# Editing an antibody Fv against cytidine deaminase

The target was cytidine deaminase from the Terrabacteria group.

Target sequence: MLLDAARTAATHAYAPYSRFEVGAALSTPTGEVFTGCNVENASFGETICAERVAVTTMVAAGHRSIDAIAVVGSTDPCWPCGACRQVLAEFGCRRVIVDGPEGPMEMEFTDLLPHAFGGPA

Starting Fv, with heavy (H:) and light (L:) chains each numbered sequentially and target residues left unprefixed: VH: EVQLVESGPALVKPTQTLTLTCSFSGFSLSTDPLLVSWIRQPPGKALEWLALITSVGDIEYITYSSSLKTRLTISKDTSKSQVVLTMTNMDPVDTATYYCARVRYLSGIKSIYIDLWGRGTLVTVSS VL: QPVLTQPPSASGTPGQRVTISCSGSSSNIGSNYVSWYQQVPGTAPKLLIYGNSKRPSGVPDRFSGSKSATSASLAISGLQSEDEADYYCAAWDSSDSDSTVFGGGTKLTVL

Every structure and outcome here was computed, and none was confirmed by experiment.

## Trial 1: H:Y105→H + L:Y33→R

This pair was predicted to impair binding. H:Y105, in CDR-H3, had packed against Y17, E40, F44 and T47 and hydrogen-bonded to T47, while L:Y33 in CDR-L1 only grazed C81 and G82. The variant could not be placed reliably, so its contacts were unknown. A smaller, more polar histidine may have filled the tyrosine's space poorly, but the arginine could also have contributed.

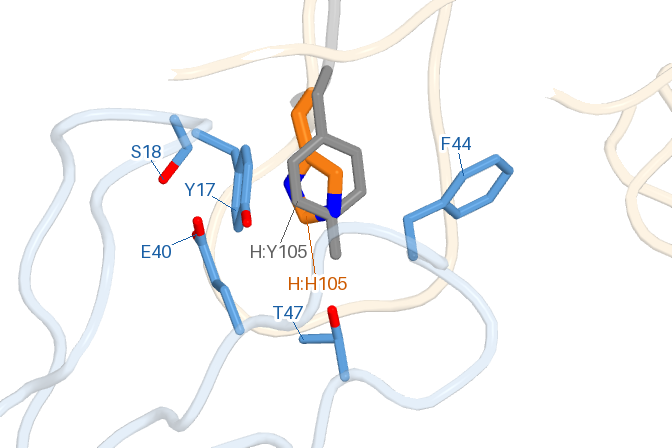
H:Y105→H near Y17, E40, F44 and T47, with the old side chain in gray, the new one in orange and target residues in blue. Each close-up shows one of several predicted models, with close polar atoms joined by dashes; the description keeps to bonds found in a majority of the models.

## Trial 2: H:I112→A

Shortening this CDR-H3 residue was predicted to be deleterious. The isoleucine had rested against F44, a helical target residue also contacted by H:L35, H:Y105 and L:W92. No dependable pose emerged with alanine, whose lone methyl group probably left a gap in this hydrophobic cluster.

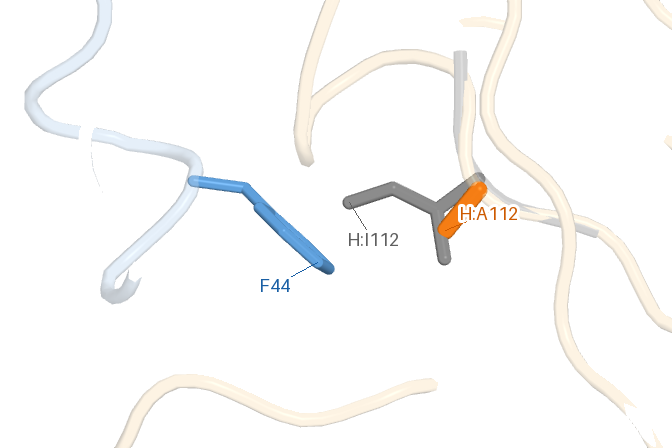
H:I112→A beside F44, with the variant laid onto the earlier design's pose.

## Trial 3: H:G108→R + H:K110→M

Together, these CDR-H3 edits were predicted to improve binding, and the variant became the running best. The glycine had merely brushed C81. Arginine packed against F20, V22 and C78, formed a salt bridge with E51 and hydrogen-bonded to the backbone of W79. Its long stem and charged tip seemed well matched to a hydrophobic patch beside an acidic residue.

H:K110 had made no steady contact, and methionine only skimmed F44 and G45. Elsewhere, H:Y105 stopped packing on T47 and H:S107 lost its hydrogen bond to N38. The contacts pointed toward arginine, although neither edit was tested alone.

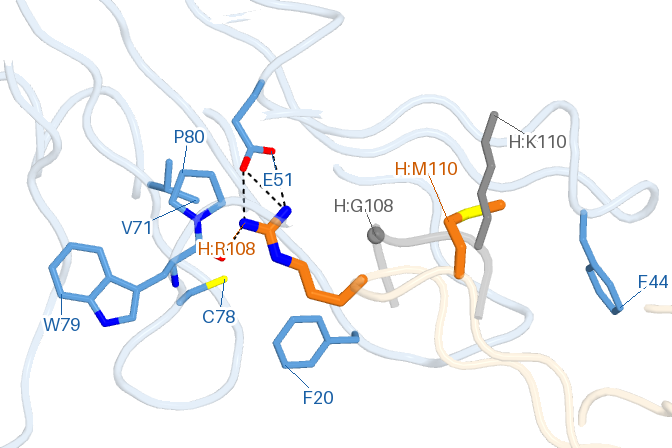
H:G108→R + H:K110→M with F20, F44, E51, C78 and W79.

## Trial 4: H:Y61→F

Removing this CDR-H2 hydroxyl was predicted to be neutral, leaving the running best unchanged. Phenylalanine lay against A42 and S43 just as tyrosine had, though L:W92 lost its packing on F44. The hydroxyl appeared dispensable as long as the ring remained.

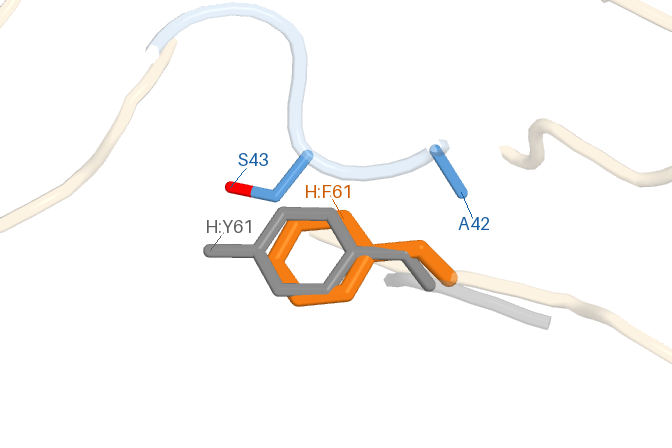
H:Y61→F next to A42 and S43.

## Trial 5: H:S55→T + H:Y105→E + H:R108→L

The combination was predicted to be strongly deleterious, and it yielded no trustworthy pose. H:S55 in CDR-H2 had made only glancing contact with Y17, but the other positions were deeply involved. Glutamate replaced a ring with a negative charge where tyrosine had touched E40, and leucine could not reproduce arginine's bonds to E51 and W79. Either change could plausibly have disrupted the interface.

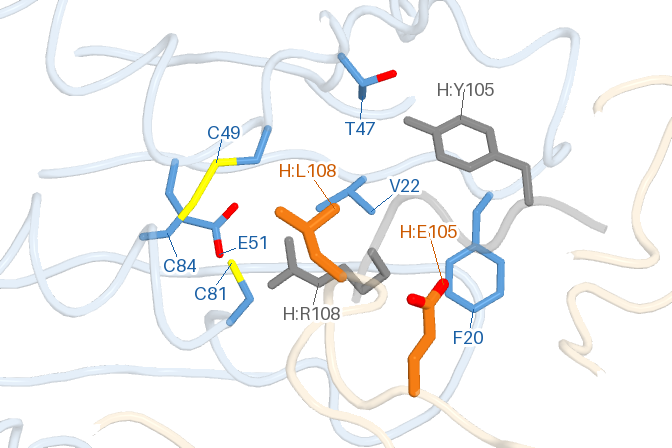
H:R108→L + H:Y105→E with F20, V22, T47 and E51.

## Trial 6: H:T31→V + H:T54→S + H:Y105→F

These edits were predicted to be beneficial and were all carried forward. In CDR-H1, H:V31 kept threonine's hydrogen bond to R19, which used the binder's backbone and so needed no particular side chain. In CDR-H2, H:S54 traded packing on Y17 and F44 for a hydrogen bond to the A42 backbone.

H:F105 gave up tyrosine's hydrogen bonds to T47 and the F44 backbone, and packed against E40, F44 and T47. Nonpolar contact may have suited this spot better, but the trial could not separate the three edits.

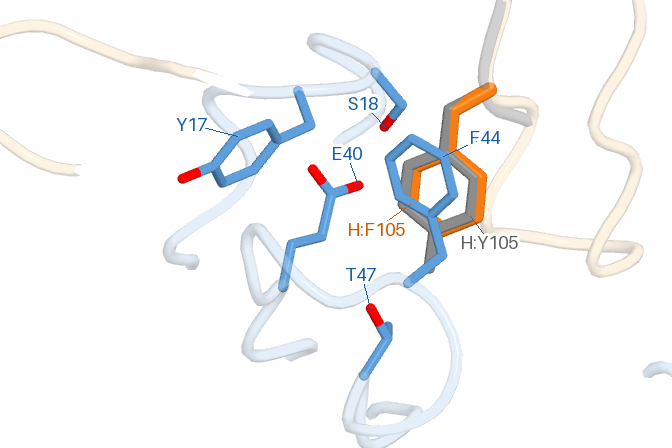
H:Y105→F among Y17, E40, F44 and T47.

## Trial 7: H:V56→A + H:Y61→R

Changing both CDR-H2 residues was predicted to impair binding, so neither edit was kept. Alanine still reached P16 but no longer Y17, and arginine held on to A42 but not S43. H:S54 also lost its bond to A42. New packing appeared between H:P33 and R19, H:S54 and Y17, and H:I59 and Y14, but apparently did not make up for the thinner coverage of these target loops.

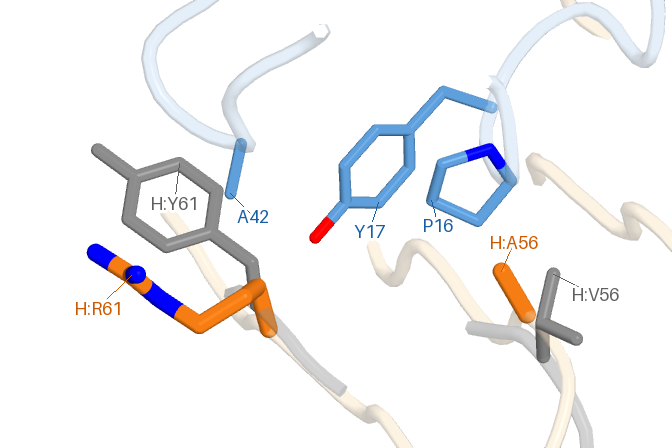
H:Y61→R + H:V56→A near P16, Y17 and A42, with the old binder laid onto the new pose.

## Trial 8: H:F105→W + H:S107→H + H:R108→G

This CDR-H3 variant was predicted to impair binding severely and had no reliable pose. H:S107 had hydrogen-bonded to S18 and E40, and the bulkier histidine may not have fitted there. Tryptophan might likewise have crowded the phenylalanine's site, while glycine removed the side chain that reached E51. The blame could not be divided among them.

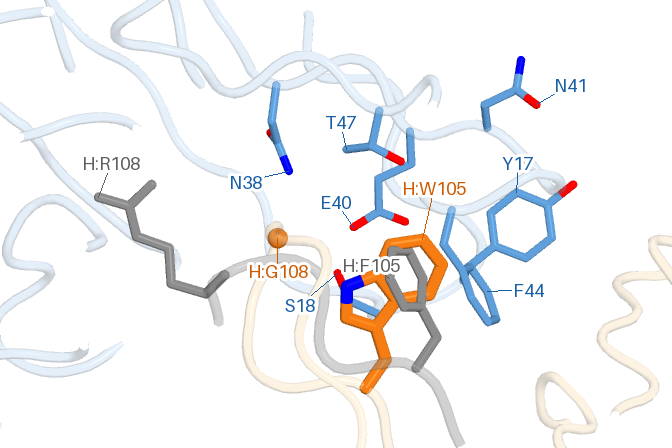
H:F105→W + H:R108→G with Y17, N38, E40, F44 and T47.

## Trial 9: H:I109→D + L:N32→Y

The pair was predicted to be beneficial, giving a new running best. Neither isoleucine nor aspartate at H:109 touched the target consistently. In CDR-L1, however, tyrosine packed on G45, where asparagine had made no lasting contact. H:M110 also settled against G45, while H:S54 lost its bond to A42. Glycine leaves a helix's backbone exposed, which may have offered the ring a flat surface, though an indirect effect of the aspartate remained possible.

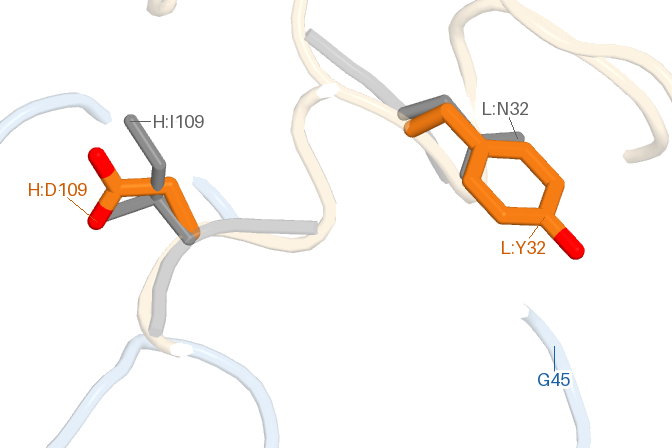
L:N32→Y + H:I109→D shown with G45.

## Trial 10: H:F105→Y

Restoring the tyrosine was predicted to be deleterious, and phenylalanine stayed. Both rings packed on Y17, E40 and F44, but tyrosine hydrogen-bonded to T47 instead of packing against it. H:P33 also gained contact with P16. This single edit isolated the hydroxyl, and suggested that its hydrogen bond did not repay the cost of fitting a polar group there.

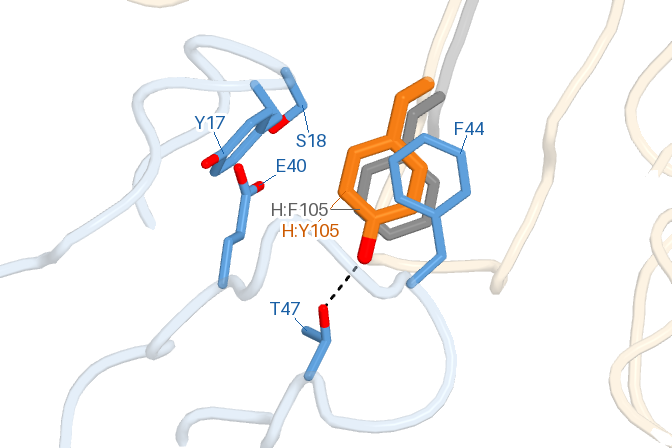
H:F105→Y among Y17, E40, F44 and T47.

## Trial 11: H:I112→L

This swap between isomers was predicted to impair binding sharply. Leucine still packed on F44, although L:Y32 lost contact with G45. The contacts did little to explain so large an effect. Since alanine had also fared worse, isoleucine's particular branched shape may have helped to organize CDR-H3 and its neighbors.

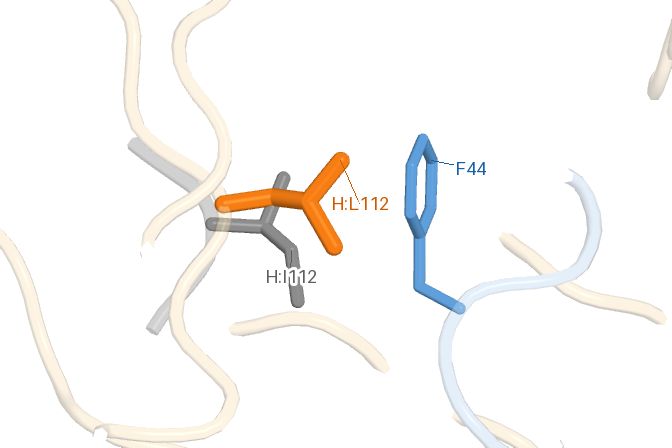
H:I112→L beside F44.

## Trial 12: L:Y33→S

The edit was predicted to improve binding and joined the running best. Tyrosine had only grazed G82, and serine made no steady target contact, but H:M110 now packed against F44. Removing a bulky, little-used ring may have let the neighboring loops settle more closely.

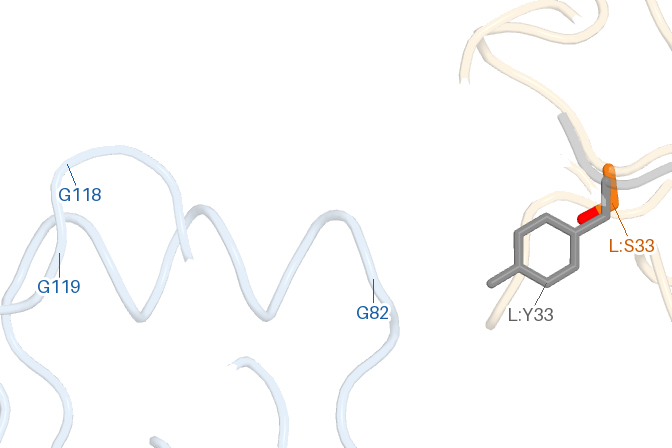
L:Y33→S with G82, G118 and G119.

## Trial 13: H:P33→A + H:F105→I

These edits were predicted to be highly deleterious and were dropped. In CDR-H1, proline's packing on Y17 dwindled to alanine's faint contact with P16 and Y17. Isoleucine kept Y17 and F44 but did not reach E40 or T47. F44 gained L:Y32 as a partner while losing H:L35 and L:W92. Both replacements were smaller, and either could have loosened the fit.

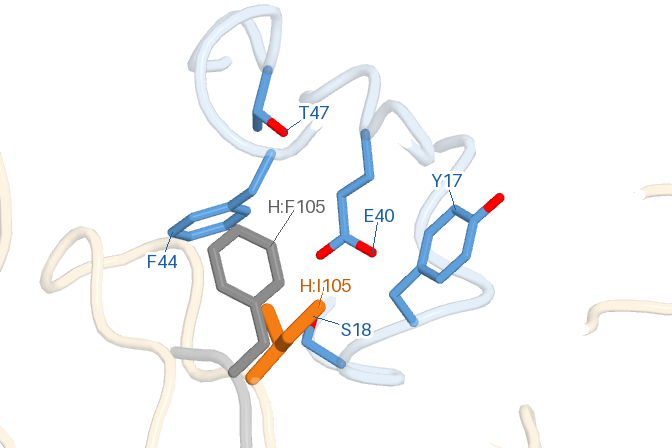
H:F105→I among Y17, E40, F44 and T47.

## Trial 14: H:F105→M + H:R108→K

This pair was predicted to impair binding greatly, so the running best stood. Lysine preserved arginine's contacts, including the salt bridge to E51, whereas methionine, like isoleucine, missed E40 and T47. H:L35 left F44, although L:Y32 reached it and H:S107 bonded to N38. The lost ring seemed the likelier cause, but lysine was not tested separately.

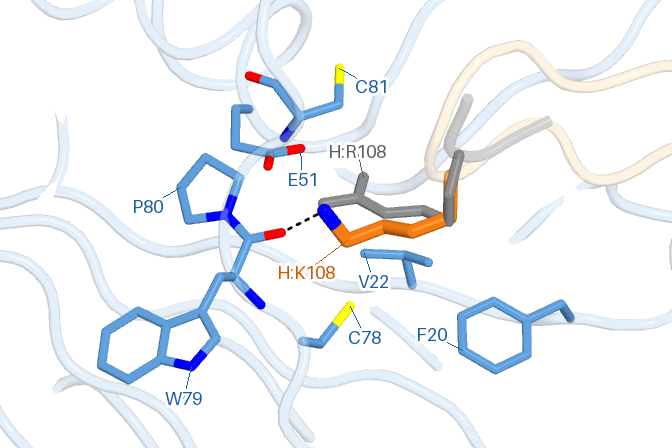
H:R108→K with F20, V22, E51, C78 and W79.

## The final design

The overall best came from trial 12. It carried H:T31→V + H:T54→S + H:Y105→F + H:G108→R + H:I109→D + H:K110→M + L:N32→Y + L:Y33→S. It was predicted to bind far better than the starting Fv, with a confidently modelled interface.

Final sequence: VH: EVQLVESGPALVKPTQTLTLTCSFSGFSLSVDPLLVSWIRQPPGKALEWLALISSVGDIEYITYSSSLKTRLTISKDTSKSQVVLTMTNMDPVDTATYYCARVRFLSRDMSIYIDLWGRGTLVTVSS VL: QPVLTQPPSASGTPGQRVTISCSGSSSNIGSYSVSWYQQVPGTAPKLLIYGNSKRPSGVPDRFSGSKSATSASLAISGLQSEDEADYYCAAWDSSDSDSTVFGGGTKLTVL

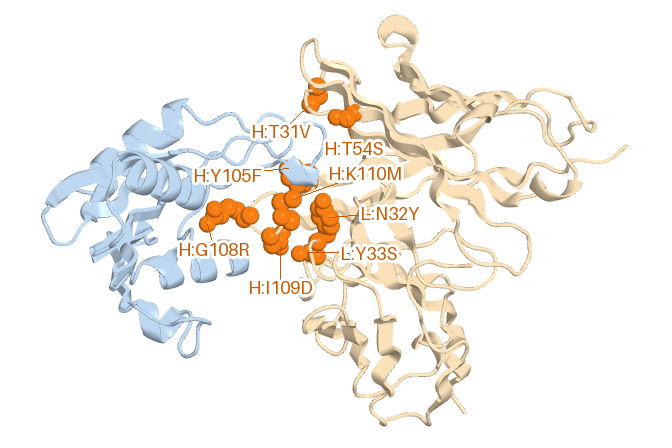
The final complex, with the target in pale blue, the binder in pale orange and side chains that differ from the start as orange spheres.

## What this target wants from a binder

The predictions favored a hydrophobic cluster around F44, formed by H:L35, H:F105, H:M110, H:I112 and L:W92. The clearest preferences were isoleucine at H:112 and phenylalanine at H:105, whose ring also spanned Y17, E40 and T47. Designs with a long, positive arginine at H:108 reaching E51 also fared well, although that residue was never changed alone.

Around this core, the favored design covered Y17 with H:P33 and H:V56, A42 and S43 with a ring at H:61, and G45 with L:Y32, next to a small residue at L:33. Polar contacts linked H:D32 to R19, H:S107 to E40 and L:D98 to S43.

The predictions argued against shrinking or rebranching H:I112 and against adding a hydroxyl to H:F105. Other replacements at H:105, and trimming H:P33 or H:V56, also looked unfavorable, though these were seen only alongside other edits.